A nanobody against nicotinic acid mononucleotide adenyltransferase

Our target is nicotinic acid mononucleotide adenyltransferase from the Bacteroidota/Chlorobiota group: MIKSIVKFLLILFSGVIYSQSFTGNYFVGEQKVTITIEDNFYYIIYEDGNIKRLLQYEENTPENDQIWLEWQKVKQTTRQTGTLVFKQDYTGGIYTDYRTGQEFIIKKRD

Our starting nanobody, numbered sequentially along its chain, is: DVQLVESGGGLVQPGGSLRLSCAASESIVSRYPMAWYRQGPGEQRELVAVITRLDDIYYADSVKGRFTISRDNAKNMVYLLMSNLRPEDTAVYYCNRIPRDPWGQGTQVTVSS

Predicted structure:
């Protein structure tokens, strides 16, 4: 415990708390995904190469959750396909897949 | 502080119909994807239906063709019309803005002859 606390404090004083930005590598369940930004739009990239767009709700919540809606273009339409609810610091969250009804734990990967 | 109150459950015969209602204490129904879940005795909670802000609608395979989700944004209400009910539809039904605590108390649906 004490060694872990000291190690954590040294990381803080090394200049940057890498409190995680939204972008980066995650697990969704056991699947590795990458969240990235391109041309001012956020995307989630799944291991199978499927790419979906992410849009943030901008309203504050009492829990300070960060809520992102997953969208996919299917032929001529754009549909919301899931919801990602993150902790404020983006260390983890829950993904709900609308098509399967399954929920998956999100974990930051680094 | 958001509160969700489910109602409309009851005892019904197989093949019957019920309409569940979900009242929200704030104007959240137009702003969030809304969903119905159900939980049977000793079972995990199962996602039953979703309606998104753009009215994209999703159903669990077990209820497709029998259940209809809808909403009334002006009244801040979500509905689940259940038709051709089966004993396996017996559960406590919950509405939620996916996936958020807290949950309401739910409404019991019992399908029994």
């Amino acid at each position: 415990m004490i060694k872990s606390i000291v190690k954590f404090l040294l990381i803080l004083f090394s200049g940057v708390i890498y409190s995680q930005s939204f972008t980066g590598n995650y697990f969704v369940g056991e699947q590795k995904v990458t969240i990235t930004i391109e041309d001012n739009f956020y995307y989630i990239i799944y291991e199978d190469g499927n790419i979906k767009r992410l849009l943030q709700y901008e309203e504050n919540t009492p829990e300070n959750d960060q809520i992102w809606l997953e969208w996919q273009k299917v032929k001529q339409t754009t549909r919301q396909t899931g919801t990602l609810v993150f902790k404020q610091d983006y260390t983890g969250g829950i993904y709900t897949d609308y098509r399967t009804g399954q929920e998956f734990i999100i974990k930051k990967r680094d | 502080d958001v509160q969700l109150v489910e109602s409309g459950g009851g005892l019904v015969q197989p093949g019957g119909s019920l309409r569940l209602s979900c009242a929200a204490s704030e104007s959240i129904v137009s702003r969030y994807p809304m969903a119905w879940y159900r939980q049977g005795p000793g079972e995990q909670r199962e996602l039953v239906a979703v309606i998104t802000r753009l009215d994209d609608i999703y159903y669990a395979d077990s209820v497709k063709g029998r259940f209809t989700i809808s909403r009334d944004n002006a009244k801040n209400m979500v509905y689940l019309l259940m038709s051709n009910l089966r004993p396996e539809d017996t559960a406590v039904y919950y509405c939620n803005r996916i996936p958020r605590d807290p949950w309401g108390q739910g409404t019991q649906v019992t399908v029994s002859s």

Every structure and outcome you will see is a computed prediction, and none comes from an experiment.

We begin with phenylalanine in place of both Tyr32 in the binder's CDR1 and Tyr58 in CDR2. Binding after these changes is predicted to be weaker. Tyr32 rests against the target's Tyr57, while Tyr58 hydrogen-bonds to the target's Gln80 backbone and touches its Tyr98 and Arg99. Without the hydroxyls, the binder cannot be placed reliably, though we can't tell which matters.

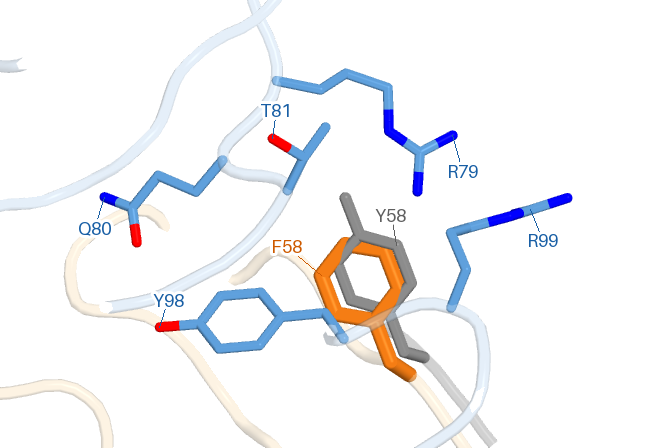
Phenylalanine in place of Tyr58 near the target's Gln80 and Tyr98, with the old side chain gray, the new one orange and target residues blue. Dashes in these pictures mark polar contacts in a single prediction; the discussion ignores those that don't recur across predictions.

Round two tries lysine in place of Tyr32 and serine in place of Arg100 in CDR3. Modelled binding to the target is reduced, and the pose is uncertain. We give up the ring against the target's Tyr57 and arginine's salt bridges to its Glu63 and Asp65. Either loss could be responsible.

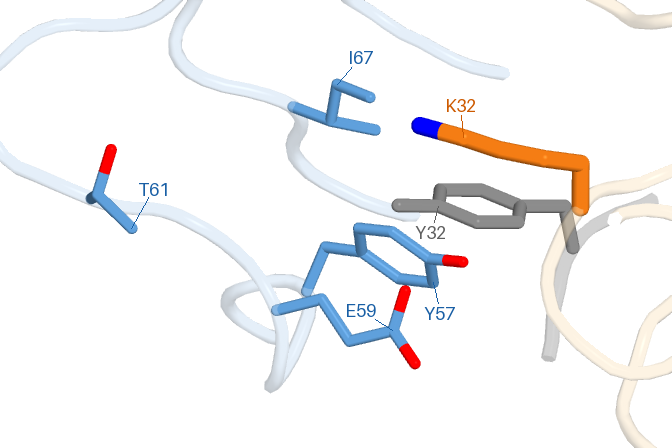
Lysine in place of Tyr32, near the target's Tyr57 and Glu59.

Next comes glutamate in place of Pro33 in CDR1. Predicted affinity increases over the starting design. Proline lies against the target's Leu69 and Tyr98, whereas glutamate hydrogen-bonds to its Gln80, which proline's side chain cannot do. That bond seems worthwhile even though the binder's Thr52 loses its own bond to the same glutamine. This becomes the running best.

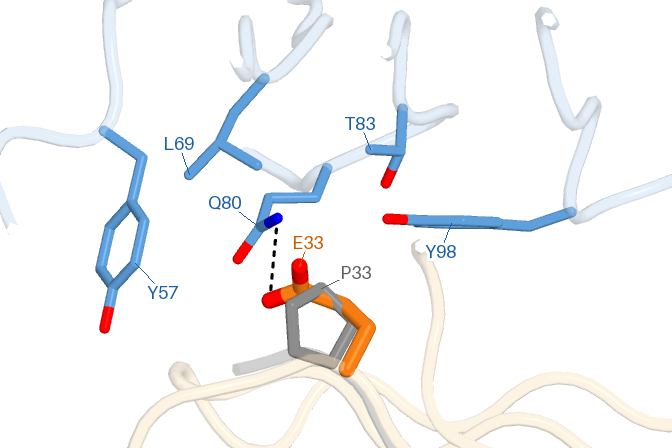
Glutamate in place of Pro33, near the target's Leu69, Gln80 and Tyr98.

Now take glutamine in place of Asp56 in CDR2. Binding is predicted to be weaker. Both residues touch the target's Arg79 and bond to its Gln80 backbone, and glutamine also reaches its Thr78 backbone. The contacts don't explain the decline, and aspartate stays.

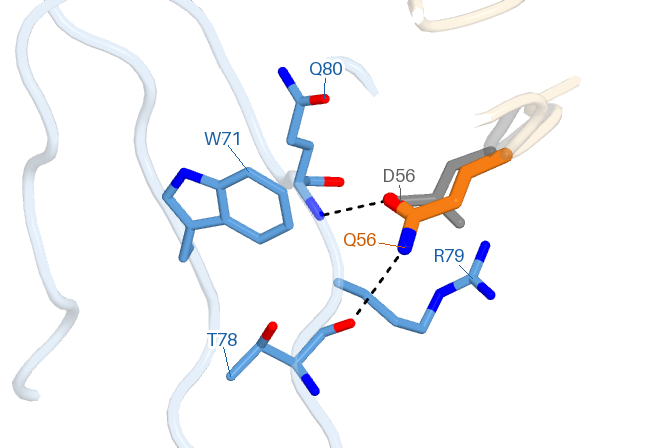
Glutamine in place of Asp56, near the target's Thr78, Arg79 and Gln80.

Round five brings methionine in place of Arg31 and valine in place of Glu33, both in CDR1. Computed binding is greatly reduced, with no dependable pose. Arg31 bonds through its backbone to the target's Tyr57, which methionine could also do. Valine cannot reproduce glutamate's bond to the target's Gln80, so it is the likelier suspect, but the pairing leaves that open.

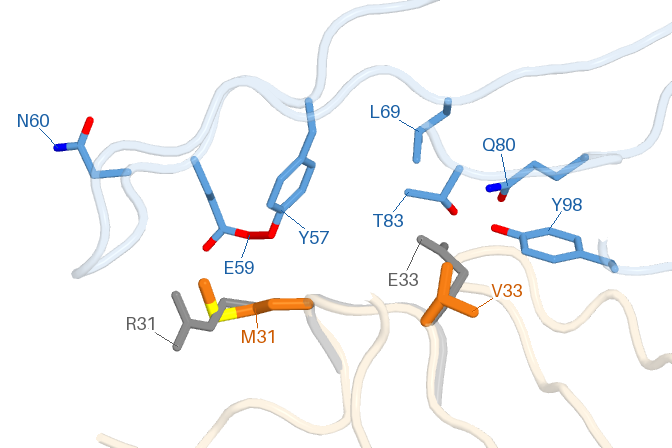
Valine in place of Glu33 and methionine in place of Arg31, overlaid on the earlier pose near the target's Tyr57 and Gln80.

Then we have phenylalanine in place of Tyr58, on its own. Predicted affinity falls sharply against the running best, and the binder has no clear placement. Tyrosine sits against the target's Arg79, Gln80 and Tyr98 and bonds to that glutamine's backbone. Only the hydroxyl is removed, so we can infer that its hydrogen bond helps anchor the interface.

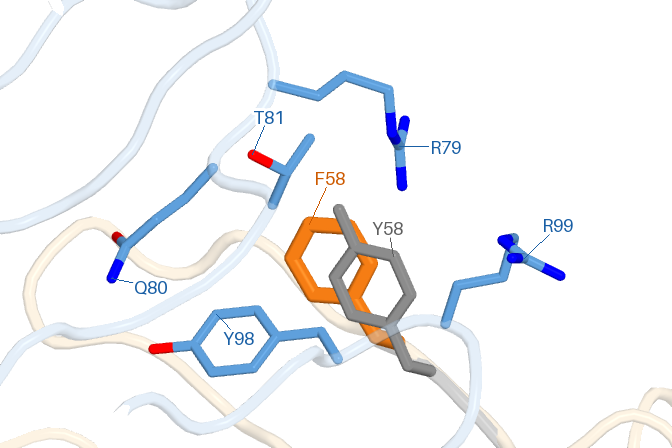
Phenylalanine in place of Tyr58, near the target's Arg79, Gln80 and Tyr98.

Round seven tests arginine in place of Pro99 in CDR3. Binding is predicted to be stronger. Proline touches the target's Ile67 and Val85, while arginine stretches along its Ile94 to form a salt bridge with its Glu103. A long, positively tipped side chain plausibly suits a greasy patch with an acid beside it. We carry this forward.

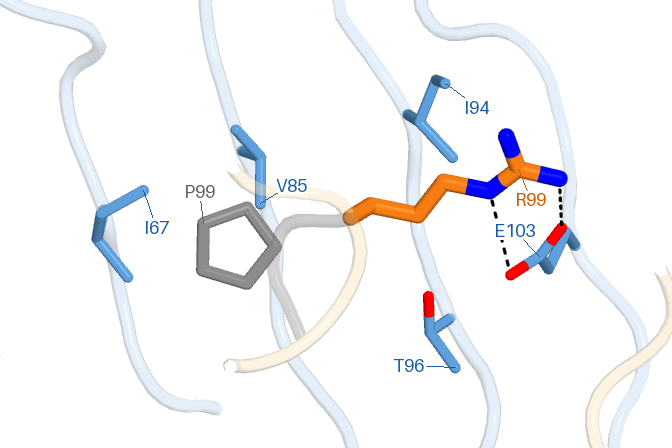
Arginine in place of Pro99, near the target's Val85, Ile94 and Glu103.

Consider methionine in place of Glu33 with leucine in place of Tyr58. Modelled binding is much reduced, and the pose is unresolved. Both original residues hydrogen-bond to the target's Gln80, and neither hydrophobic side chain can stand in. That fits the importance of the tyrosine hydroxyl, but says little about methionine alone.

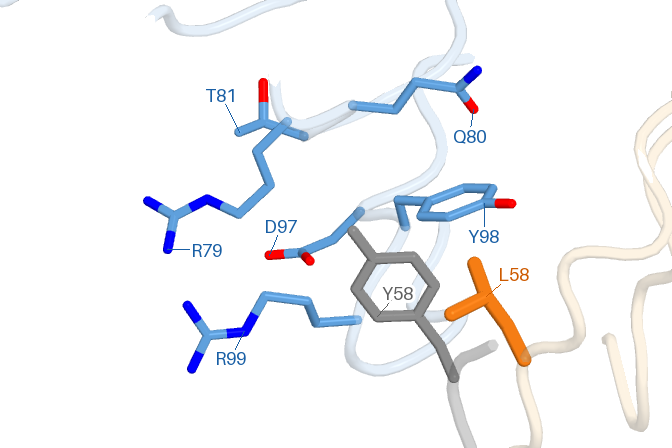
Leucine in place of Tyr58, near the target's Gln80 and Tyr98.

Round nine combines serine in place of Thr52 in CDR2 with phenylalanine in place of Tyr58. Predicted affinity drops steeply, again without a trustworthy pose. Threonine nestles against the target's Gln80 and Tyr98, and serine lacks its methyl group. Since the phenylalanine was already costly alone, we can't judge serine here.

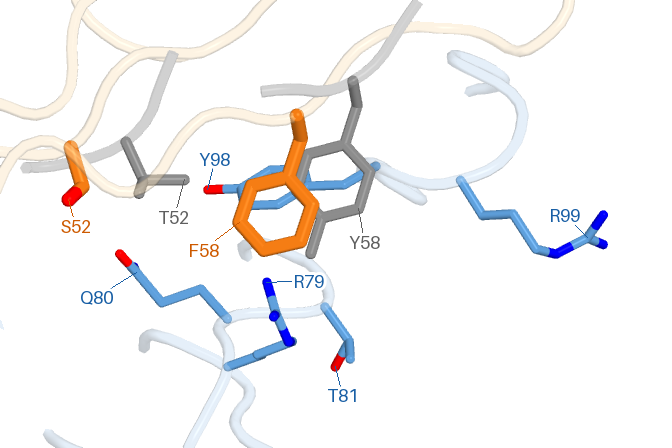
Phenylalanine in place of Tyr58 and serine in place of Thr52, near the target's Gln80 and Tyr98.

Next is tyrosine in place of both the binder's Asp56 and its Arg99. Binding is predicted to be far weaker, and the placement is unreliable. By now aspartate only grazes the target's Arg79 and Gln80, while the binder's arginine pairs with the target's Glu103. Losing that charge may hurt, as may a bulky ring at position 56.

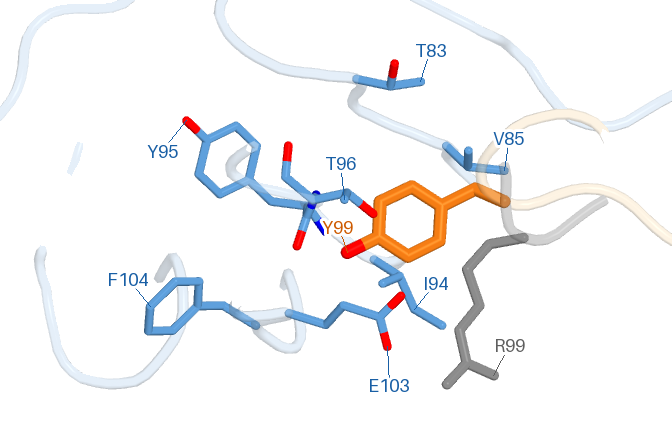
Tyrosine in place of the binder's Arg99, overlaid on the earlier pose near the target's Ile94 and Glu103.

Round eleven has glycine in place of Arg31 and glutamine in place of Asp56. Computed binding improves, and we keep both. Glycine surrenders a salt bridge to the target's Glu59 but retains the backbone bond to its Tyr57, and the binder's Tyr32 and Arg100 now engage that glutamate. Glutamine turns a marginal contact into hydrogen bonds with the target's Thr78 and Gln80 backbone, and Tyr58 gains a bond to the target's Arg79. The same glutamine was unfavorable in round four, so either its value depends on context or glycine supplies the gain.

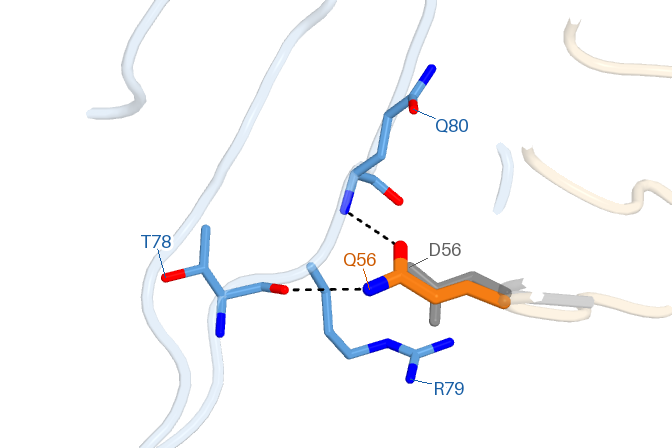
Glutamine in place of Asp56, near the target's Thr78, Arg79 and Gln80.

We move to phenylalanine in place of Arg53 and aspartate in place of Tyr59, both in CDR2. Predicted affinity increases, giving us a new running best. Arg53 leans on the target's Tyr57, whereas phenylalanine bonds through its backbone to the target's Gln80. Position 59 only brushes the target's Arg99 either way. Meanwhile, the binder's Thr52 regains its bond to the target's Gln80, and framework Asp61 forms a backbone bond with the target's Thr100. This suggests a better-seated loop, though neither change can claim the credit alone.

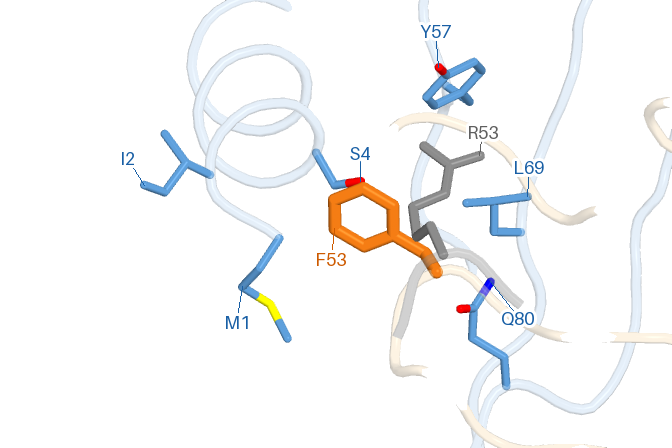
Phenylalanine in place of Arg53, near the target's Tyr57 and Gln80.

Round thirteen puts tryptophan in place of Tyr32 and valine in place of Leu54 in CDR2. Binding is predicted to be weaker. Tryptophan keeps tyrosine's contacts with the target's Tyr57 and Glu59. Valine still touches the target's Trp71, but leucine's backbone bond to the target's Gln80 disappears, as does the bond from Thr52. Perhaps the shorter, branched residue unsettles the loop.

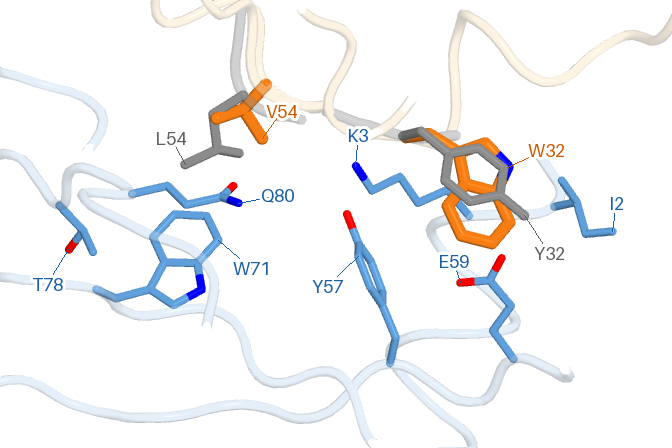
Tryptophan in place of Tyr32 and valine in place of Leu54, near the target's Tyr57, Trp71 and Gln80.

Now try arginine in place of Gly31 and glycine in place of Leu54. Modelled binding is reduced. Arginine recovers its salt bridge to the target's Glu59, but its backbone bond to the target's Tyr57 goes, and the binder's Arg97 loses its own bridge to that glutamate. Glycine abandons the target's Trp71 and Gln80, and Thr52 loses its bond once more. Both rounds hint that leucine steadies CDR2, although neither isolates it.

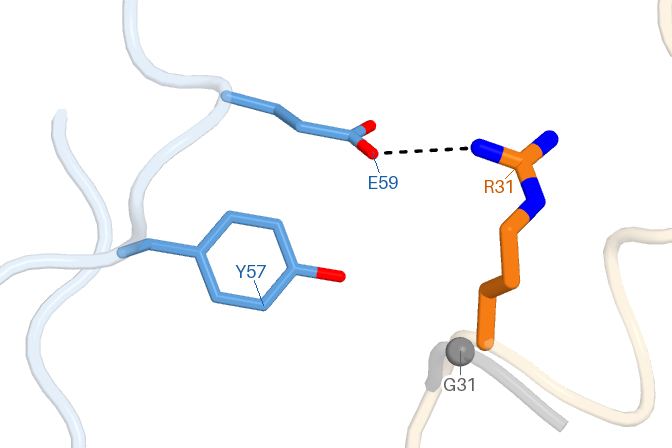
Arginine in place of Gly31, near the target's Tyr57 and Glu59.

Round fifteen gives us tryptophan in place of Gln56. Predicted affinity decreases relative to the running best. The ring still lies against the target's Arg79, but the hydrogen bonds to its Thr78 and Gln80 backbone are gone. Bulk apparently cannot substitute for an amide along this strand.

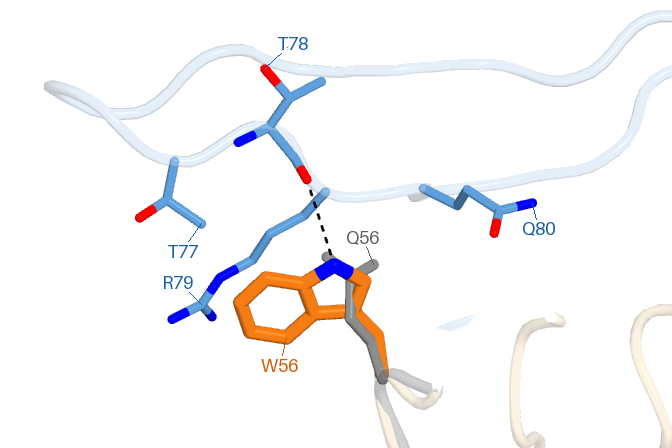
Tryptophan in place of Gln56, near the target's Thr78, Arg79 and Gln80.

Then comes threonine in place of Gln56 with glycine in place of Ile98 in CDR3. Binding is predicted to be far weaker, with no settled pose. Threonine may be too short for glutamine's hydrogen bonds, and glycine removes the side chain covering the target's Thr83, Thr96 and Tyr98. We can't separate the two effects.

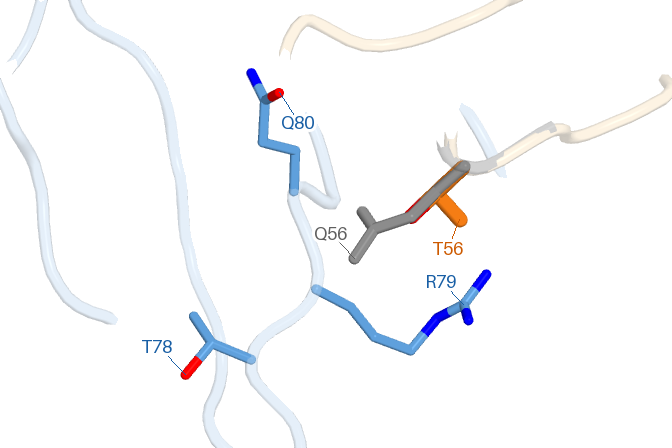
Threonine in place of Gln56, overlaid on the earlier pose near the target's Thr78, Arg79 and Gln80.

The overall best, then, comes from round twelve and carries Gly31, Glu33, Phe53, Gln56, Asp59 and Arg99. It is predicted to bind far better than the start, with a confidently modelled interface.

Its sequence is: DVQLVESGGGLVQPGGSLRLSCAASESIVSGYEMAWYRQGPGEQRELVAVITFLDQIYDADSVKGRFTISRDNAKNMVYLLMSNLRPEDTAVYYCNRIRRDPWGQGTQVTVSS

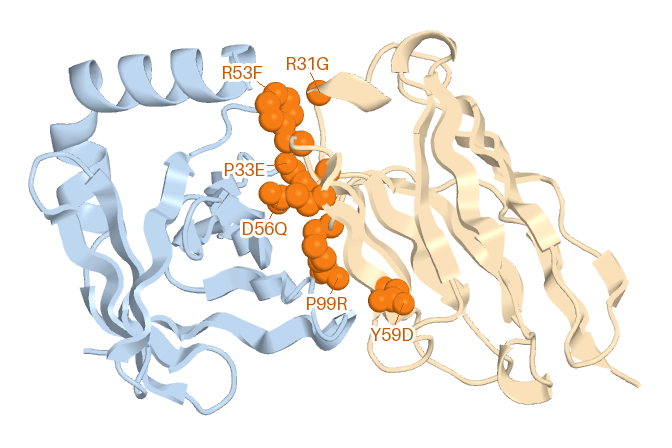
The final complex, with the target pale blue, the binder pale orange and side chains that differ from the start as orange spheres.

So what does this target want? The predictions favor hydrogen bonds around its Gln80, from the binder's Glu33, Thr52, Gln56 and Tyr58 and the backbone at positions 53 and 54. Tyrosine at 58 and glutamate at 33 have direct support, while glutamine at 56 may depend on its surroundings. They also favor a long, positive side chain at binder position 99, reaching the target's Glu103.

With less certainty, they favor keeping the binder's Leu54 against the target's Trp71, Ile98 against the target's Tyr98, and Tyr32 against the target's Tyr57, with the CDR3 arginines at 97 and 100 meeting the target's Glu59. Avoid removing the hydroxyl at 58 or putting a large ring at 56, and be wary of hydrophobic replacements at 33 and of shrinking the side chains at 54 and 98.